Reshaping a nanobody against subunit F of a V-type ATP synthase

The target is subunit F of a V-type ATP synthase from the TACK group of archaea. Its site combines a β-strand with neighbouring helices and loops, and the binder is a nanobody of 125 residues. All structures and changes in binding described here are computed from modelled interfaces, and none is measured.

Target sequence: MGTSLRVSKGTIAVVGDETFVLGFRVAGAKKYFVVDVSAPEGVLKNELAQIFNSIYNDPDINLVIVHDALKSIVDKIRRALTHPLVIYVPDIKTASKMDVKEYYSSLIRRYLGISLELR

Starting nanobody: QVQLVESGGGSVQAGGSLRLSCVASGDTSSIKNVGWFRQAPGKEREGVAALTPKFGITYYADSVKGRFTVSLDNAKNTVYLQMNSLKPEDTALYYCAAGGITPLGIPSPGDFAYWGQGTQVTVSA

Here is the predicted structure of the unmutated complex.
């Protein structure tokens, strides 16, 4: 694959509940998968398996941001670590929208850059 | 498990309208995402429109935005694609698709587990 470092639409997927994924939409992420992070493990496992199958079939996705409540299940179903890069991010329920936007934007810039370098 | 049957295709002149229907049967309670794809001869299958019913969120390809409308009738388990101001470039085999995940943003074929056999739309100049 070519190695030109750039950030583009469709290179970032976000997996979490509605408020989590909407936070990353404000920060520029373009592909999202909504789950109920409090759902029973069996329901979550089936749905997350389908989500990661979709992610793996999309070569344009370089970074996957996952709500950290899902870590134990996602670690069991995801494949090799080099592409796409999967990171687990806690759901930040802090005081202001500006703080949340800046926090998520900095995560995207940091980890997308790393993911593109590792490709 | 889920069967999808498209109808409503046909031939029209440019500027005309067609409404495609897609009836879902089987385990329809597992469906969280529906969409329409099309494939013209010699081209890759492309996403046209998608709808995530729980959130009421729609997606449209730039080439059809403002002309096509996706909608759902839950009582009939039927997805519609209203196509207005049709152009010869819209000529394609149109597929209904459904899946059990809730993607938002650009739809891709991998988001959908179930596919219809397609209905032909032909738009003459």
């Amino acid at each position: 694959m070519g190695t030109s470092l750039r950030v583009s639409k469709g290179t970032i997927a976000v997996v979490g509940d509605e408020t989590f994924v909407l936070g990353f939409r404000v920060a520029g992420a373009k592909k999202y998968f909504v789950v109920d992070v409090s759902a029973p493990e069996g329901v979550l496992k089936n749905e997350l398996a389908q989500i990661f199958n979709s992610i793996y079939n999309d070569p344009d996705i370089n970074l996957v941001i996952v709500h950290d409540a899902l870590k134990s299940i996602v670690d069991k179903i995801r494949r090799a670590l080099t592409h796409p890069l999967v990171i687990y991010v806690p759901d930040i329920k802090t005081a202001s929208k500006m703080d949340v936007k800046e926090y998520y934007s900095s995560l995207i810039r940091r980890y997308l850059g790393i993911s593109l370098e590792l490709r | 498990q889920v069967q999808l049957v498209e109808s409503g295709g046909g031939s029209v002149q440019a500027g005309g309208s067609l409404r495609l229907s897609c009836v879902a049967s089987g385990d329809t309670s597992s469906i969280k995402n529906v969409g329409w794809f099309r494939q013209a001869p010699g081209k890759e299958r492309e996403g046209v429109a998608a709808l995530t019913p729980k959130f009421g969120i729609t997606y449209y390809a730039d080439s059809v935005k403002g002309r096509f409308t996706v909608s759902l009738d839950n009582a009939k388990n039927t997805v519609y694609l209203q196509m207005n101001s049709l152009k010869p470039e819209d000529t394609a085999l149109y597929y209904c698709a459904a899946g059990g995940i809730t993607p938002l943003g650009i739809p891709s074929p991998g988001d959908f587990a179930y596919w219809g056999q397609g209905t032909q739309v032909t738009v003459s100049a």

Residues are numbered sequentially along each chain, without an antibody numbering scheme. The nanobody's third complementarity-determining loop, CDR3, runs beside the target strand from Lys31 to Val34. Binder Thr102 and Leu104 form backbone hydrogen bonds with target Val34 and Tyr32, while binder Ile101 lies against target Phe33, Gln50 and Ile51. Salt bridges join binder Asp111 to target Lys31 and binder Lys32, in CDR1, to target Glu47. Phe55 of CDR2 rests against target Glu18 and Val34. A script chooses the replacements, all in the binder, and each candidate is built on and compared with the running best, initially the starting design.

The interaction made by the phenylalanine 112 to tyrosine variant is predicted to lose strength against the running best. This CDR3 phenylalanine has no persistent contact with the target, yet with tyrosine the model cannot place the binder reliably. Contacts do not explain the loss, though the added hydroxyl may disturb the loop's own packing.

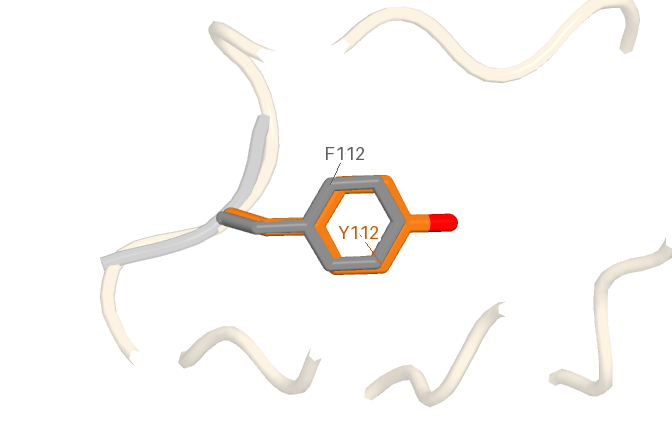
Phenylalanine 112 to tyrosine, with the old side chain gray and the new one orange; target residues, blue in these close-ups, are too distant to be drawn here. Only one of the repeated predictions is pictured each time, with dashes for its possible hydrogen bonds; only those that persist from model to model count as bonds in the text.

With isoleucine 101 changed to arginine, the binder's modelled grip loosens. Isoleucine sits among target Phe33, Gln50 and Ile51, where strand meets helix, whereas the arginine variant has no dependable pose. A long, charged side chain is probably ill suited to this largely nonpolar patch.

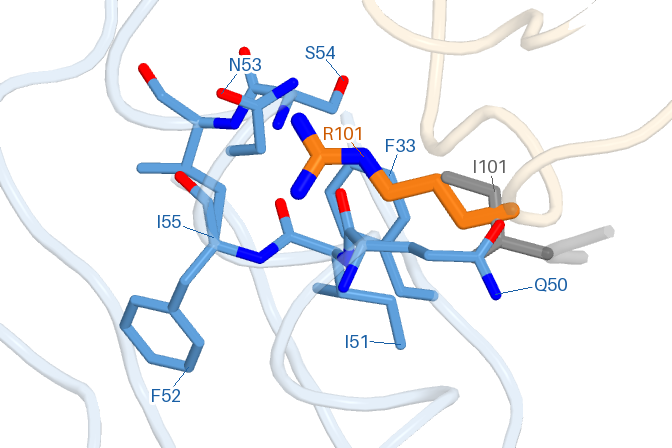
Isoleucine 101 to arginine, overlaid on the earlier pose, with target Phe33 and Gln50 to Ile55.

From what the model says, threonine 102 to proline together with serine 108 to isoleucine likely diminishes binding greatly. Thr102 pairs with the backbone of target Val34, Ser108 only grazes target Lys31 and Ser54, and the variant's placement is uncertain. Proline lacks an amide hydrogen and could break the strand pairing, but the effects of the two replacements cannot be separated.

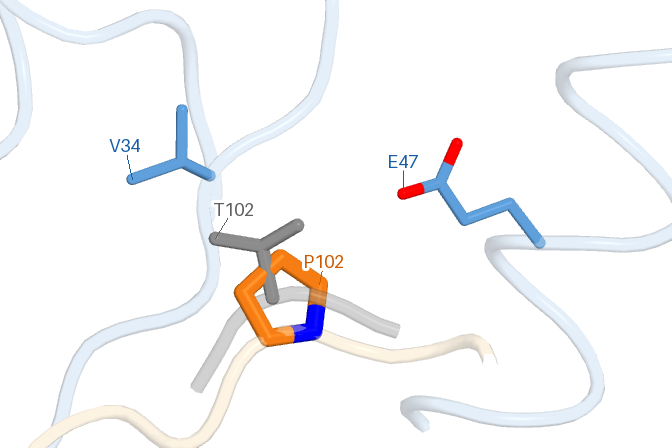
Threonine 102 to proline, overlaid on the earlier pose, with target Val34 and Glu47.

When isoleucine 101 to serine is introduced into the running best, predicted binding declines steeply, and no trustworthy pose emerges. Serine is small and polar, so it presumably leaves uncovered the surface of target Phe33 and Ile51 that isoleucine buries.

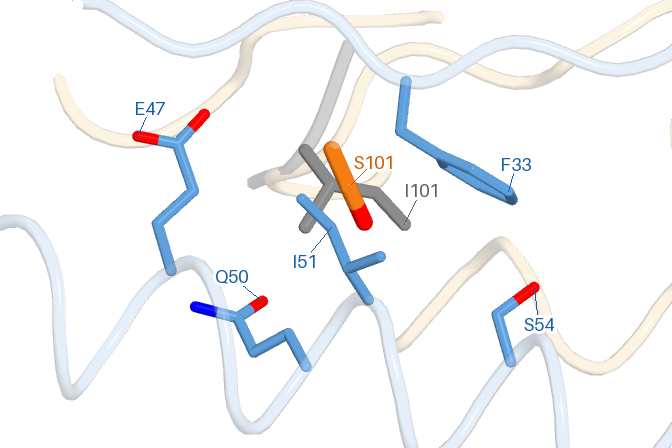
Isoleucine 101 to serine, overlaid on the earlier pose, with target Phe33, Gln50 and Ile51 among its neighbours.

Carrying proline 107 to aspartate, the binder is expected to bind far worse than the running best. This CDR3 proline just brushes target Lys31. An aspartate might in principle pair with that lysine, but the model finds no settled arrangement. The proline ring may matter chiefly because it restrains the loop.

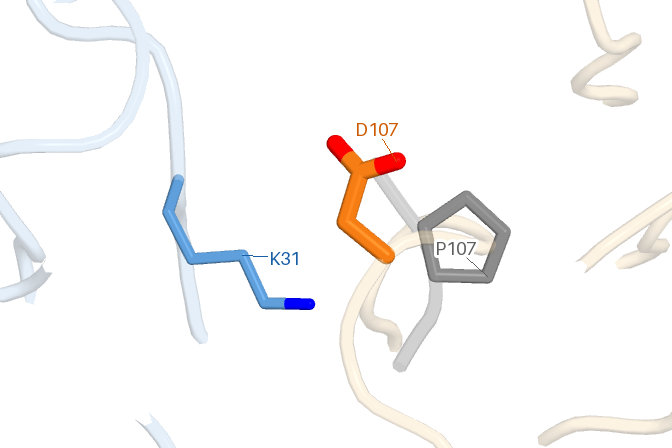
Proline 107 to aspartate, overlaid on the earlier pose, with target Lys31.

The variant combining proline 107 to aspartate with glycine 110 to glutamine is predicted to show much weaker binding than the running best. Gly110 makes only glancing contact with target Ser54, and the new pose is unresolved. Since the aspartate is costly alone, all that can be said of glutamine is that it brings no rescue.

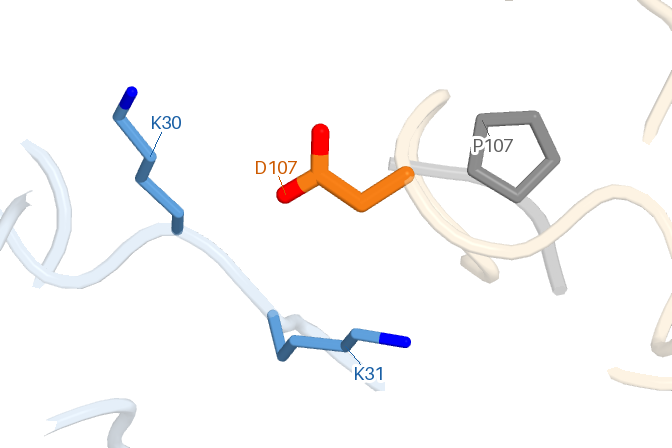
Proline 107 to aspartate, with target Lys30 and Lys31.

The computed interaction of the variant with lysine 32 to glutamate and threonine 102 to isoleucine loses a great deal of strength, and its position on the target is unclear. Glutamate puts a negative charge where binder Lys32 meets target Glu47, while isoleucine removes a hydroxyl beside target Val34. Either change could be responsible.

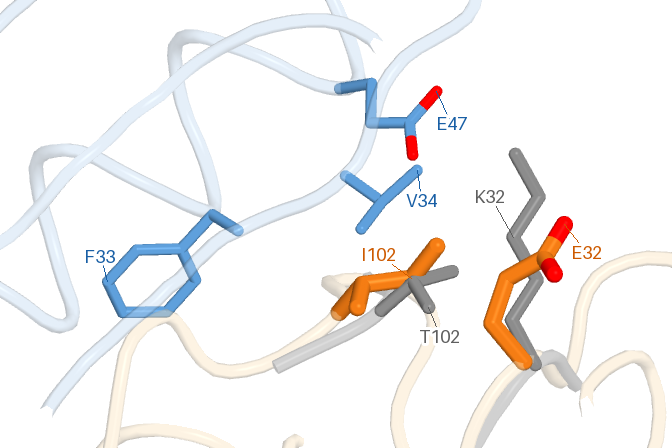
Threonine 102 to isoleucine and lysine 32 to glutamate, overlaid on the earlier pose, with target Phe33, Val34 and Glu47.

The predicted grip of the isoleucine 101 to threonine variant loosens sharply, again without a reliable pose. Threonine retains isoleucine's branching but is shorter and more polar. Alongside arginine and serine, it suggests that the patch around target Phe33 and Ile51 needs hydrophobic bulk.

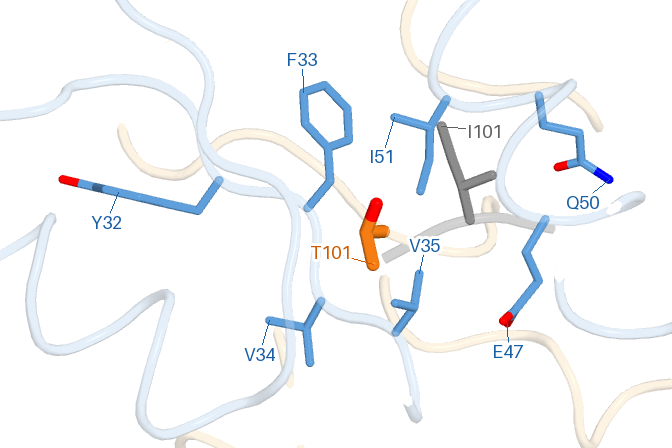
Isoleucine 101 to threonine, with target Tyr32 to Val35, Glu47, Gln50 and Ile51.

According to the model, threonine 102 to valine likely diminishes binding by a wide margin. Valine has nearly the same shape and could make the same backbone bond with target Val34, yet the binder can no longer be placed with assurance. The original contacts do not account for this. The hydroxyl, also missing in proline and isoleucine, may help organise the loop.

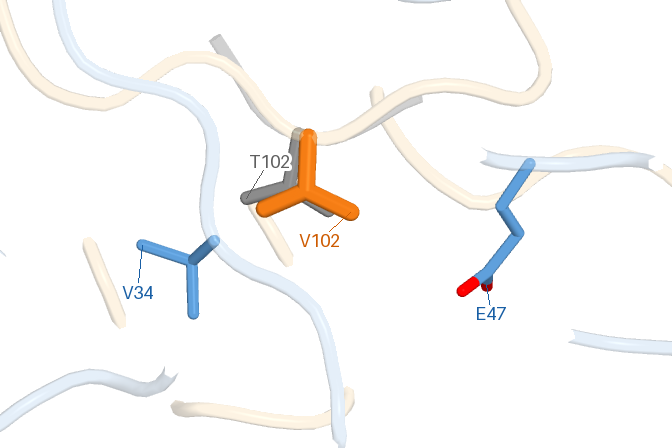
Threonine 102 to valine, with target Val34 and Glu47.

When leucine 104 to isoleucine enters the running best, predicted binding improves greatly. Isoleucine keeps the backbone hydrogen bond and side-chain contact with target Tyr32 but gives up leucine's contact with Val34. Further along CDR3, Asp111 gains a backbone hydrogen bond to target Ser54. A β-branched residue favors an extended backbone and may help seat the loop in this particular sequence. This candidate becomes the running best.

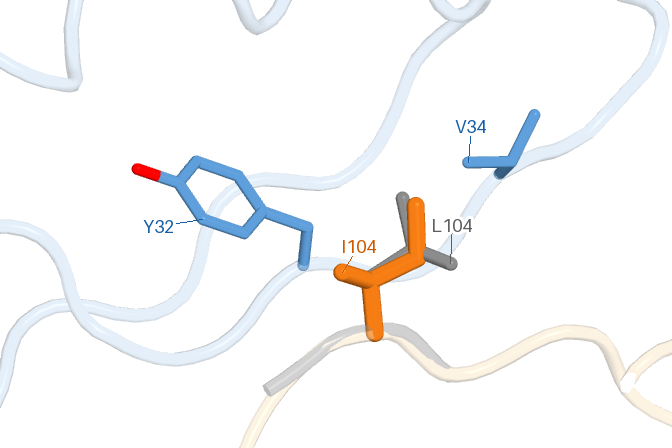
Leucine 104 to isoleucine, with target Tyr32 and Val34.

Carrying glycine 100 to asparagine and isoleucine 106 to proline, the binder is predicted to bind better than the running best. Asn100, like the glycine, only skims target Glu47 and Gln50, and Pro106 retains the backbone hydrogen bond to target Lys31. With contacts unchanged, a less flexible CDR3 is a plausible cause, although neither replacement can be credited alone. Both are carried forward.

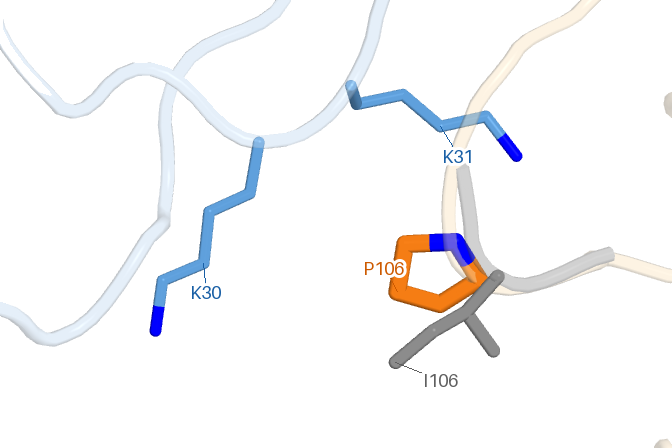
Isoleucine 106 to proline, with target Lys30 and Lys31.

The variant with lysine 32 to arginine and isoleucine 104 to phenylalanine is expected to show far weaker binding than the running best. Phe104 preserves the contacts with target Tyr32 and also reaches Val34, and binder Gly110 gains a backbone hydrogen bond to target Ser54. Arg32, however, makes no lasting contact, so the salt bridge to target Glu47 disappears despite the conserved charge. That loss is a reasonable suspect, though the pair leaves it unproven.

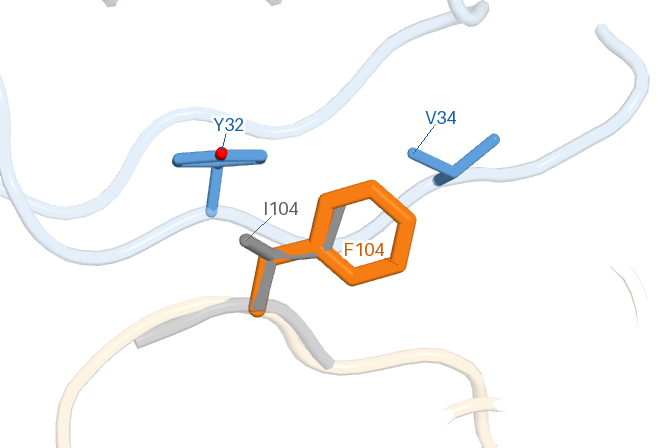
Isoleucine 104 to phenylalanine, with target Tyr32 and Val34.

The modelled interaction of the variant with isoleucine 104 to valine and proline 106 to threonine loses much strength against the running best. The original residues bond through their backbones to target Tyr32 and Lys31, while the variant has no well-defined pose. Valine offers less nonpolar surface and threonine frees the backbone, and either or both may contribute.

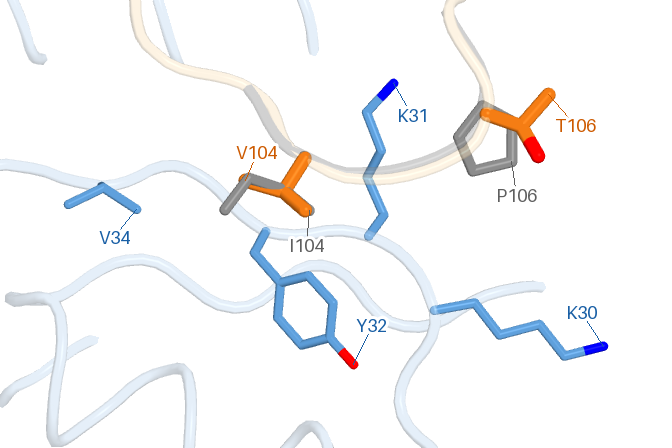
Isoleucine 104 to valine and proline 106 to threonine, with target Lys30, Lys31, Tyr32 and Val34.

The computed grip of the proline 103 to valine variant tightens. Proline touches target Phe33, whereas valine lies against both Phe33 and Lys31. Between the two binder residues that pair with the target strand, valine probably suits the extended backbone while covering some of the lysine's aliphatic stem. This candidate is the new running best.

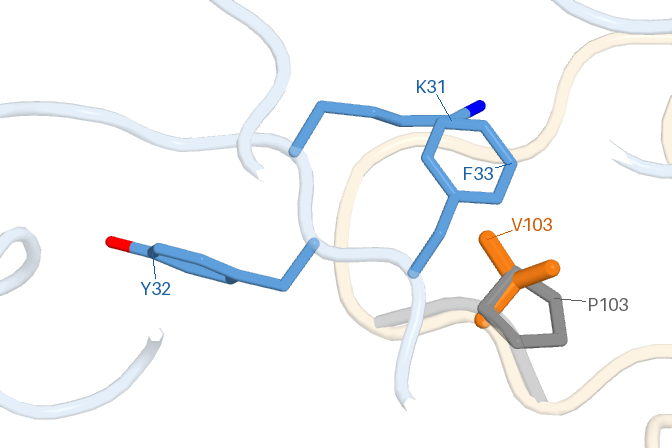
Proline 103 to valine, with target Lys31, Tyr32 and Phe33.

From what the model says, returning isoleucine 104 to leucine likely has little effect on binding. Both residues make the backbone bond and side-chain contact with target Tyr32. Isoleucine's earlier advantage thus seems to depend on context, perhaps because the replacements since adopted at 100, 103 and 106 now steady the loop. Isoleucine stays.

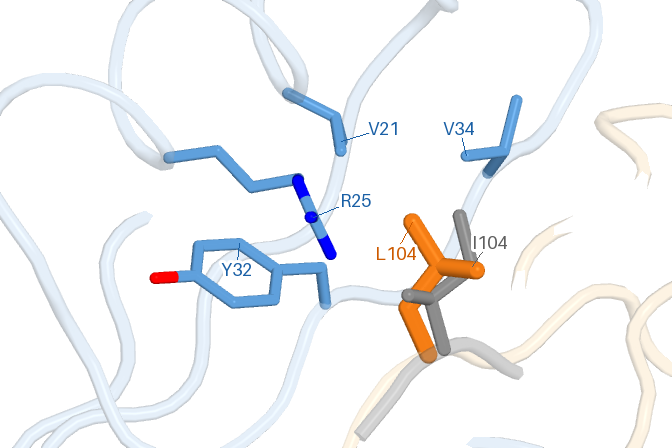
Isoleucine 104 to leucine, with target Val21, Arg25, Tyr32 and Val34.

When glycine 105 to proline is introduced, predicted binding declines severely. Glycine lightly touches target Lys30, while proline has no stable contact. Binder Asn100 and Ser108 gain hydrogen bonds to target Gln50 and Lys31 respectively, but Asp111 loses its backbone bond to target Ser54. These scattered changes suggest that the loop shifts when deprived of glycine's conformational freedom.

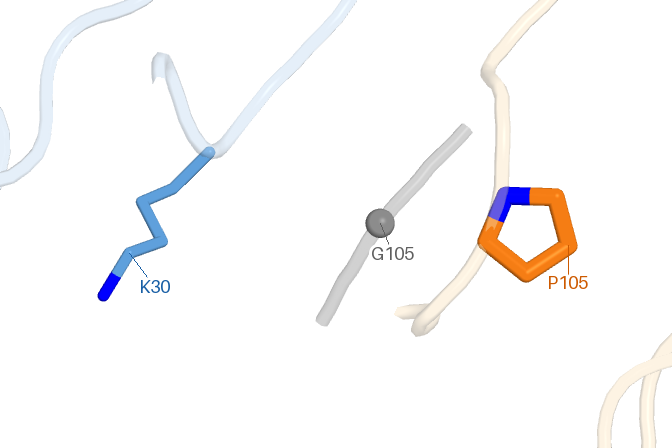
Glycine 105 to proline, with target Lys30.

Carrying isoleucine 104 to tryptophan, the binder is predicted to bind about as well as the running best. Tryptophan keeps the backbone bond and contact with target Tyr32, and extends to Glu18, Val21, Leu22 and Val34. There is evidently room for a large ring, but the extra contact brings no clear benefit, and isoleucine is retained.

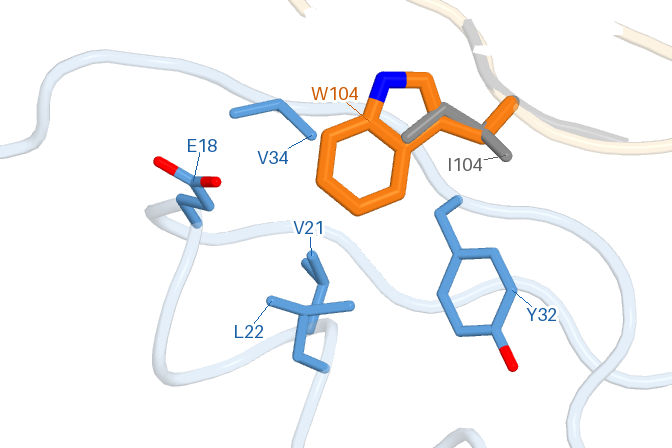
Isoleucine 104 to tryptophan, with target Glu18, Val21, Leu22, Tyr32 and Val34.

The glycine 105 to serine variant is expected to show weaker binding than the running best. Serine rests against target Lys31, where glycine grazed Lys30, and binder Asn100 gains a hydrogen bond to target Gln50. However, binder Pro106 and Asp111 lose their backbone bonds to target Lys31 and Ser54. As with proline, a side chain here appears to displace the loop.

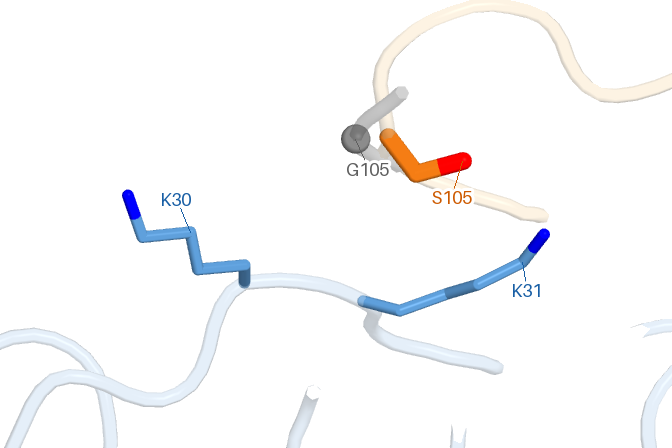
Glycine 105 to serine, with target Lys30 and Lys31.

The best design overall carries glycine 100 to asparagine, proline 103 to valine, leucine 104 to isoleucine and isoleucine 106 to proline. It is predicted to bind far better than the start, with a confidently modelled interface that includes binder Ser108 against target Asp58 and a backbone hydrogen bond from binder Gly110 to target Ser54.

Final nanobody: QVQLVESGGGSVQAGGSLRLSCVASGDTSSIKNVGWFRQAPGKEREGVAALTPKFGITYYADSVKGRFTVSLDNAKNTVYLQMNSLKPEDTALYYCAAGNITVIGPPSPGDFAYWGQGTQVTVSA

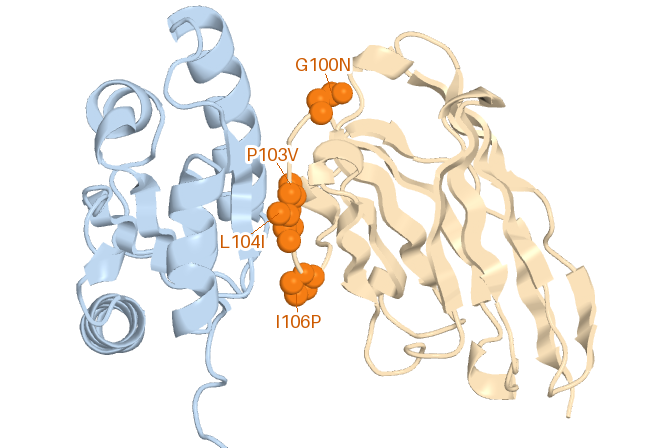
The final complex, with the target pale blue, the binder pale orange and the side chains that differ from the start as orange spheres.

The predictions favor a binder whose CDR3 pairs with the target strand through positions 102 and 104, with hydrophobic side chains alongside. They favor isoleucine at 101 against target Phe33 and Ile51, threonine at 102, and valine at 103 against target Lys31 and Phe33. Position 104 accepts isoleucine, leucine or tryptophan beside target Tyr32 in the final loop. Gly105, Pro107 and Phe112 are best kept, along with the pair Asn100 and Pro106. The favored design also preserves binder Phe55 against target Glu18 and Val34, and the salt bridges from binder Lys32 to target Glu47 and from binder Asp111 to target Lys31. The predictions argue against polar or charged residues at 101, loss of the hydroxyl at 102, proline or serine at 105, aspartate at 107 and, less certainly, replacing binder Lys32. Added contacts alone are a poor guide, since the model appears to reward a loop that keeps its hydrogen bonds to the target strand and Ser54.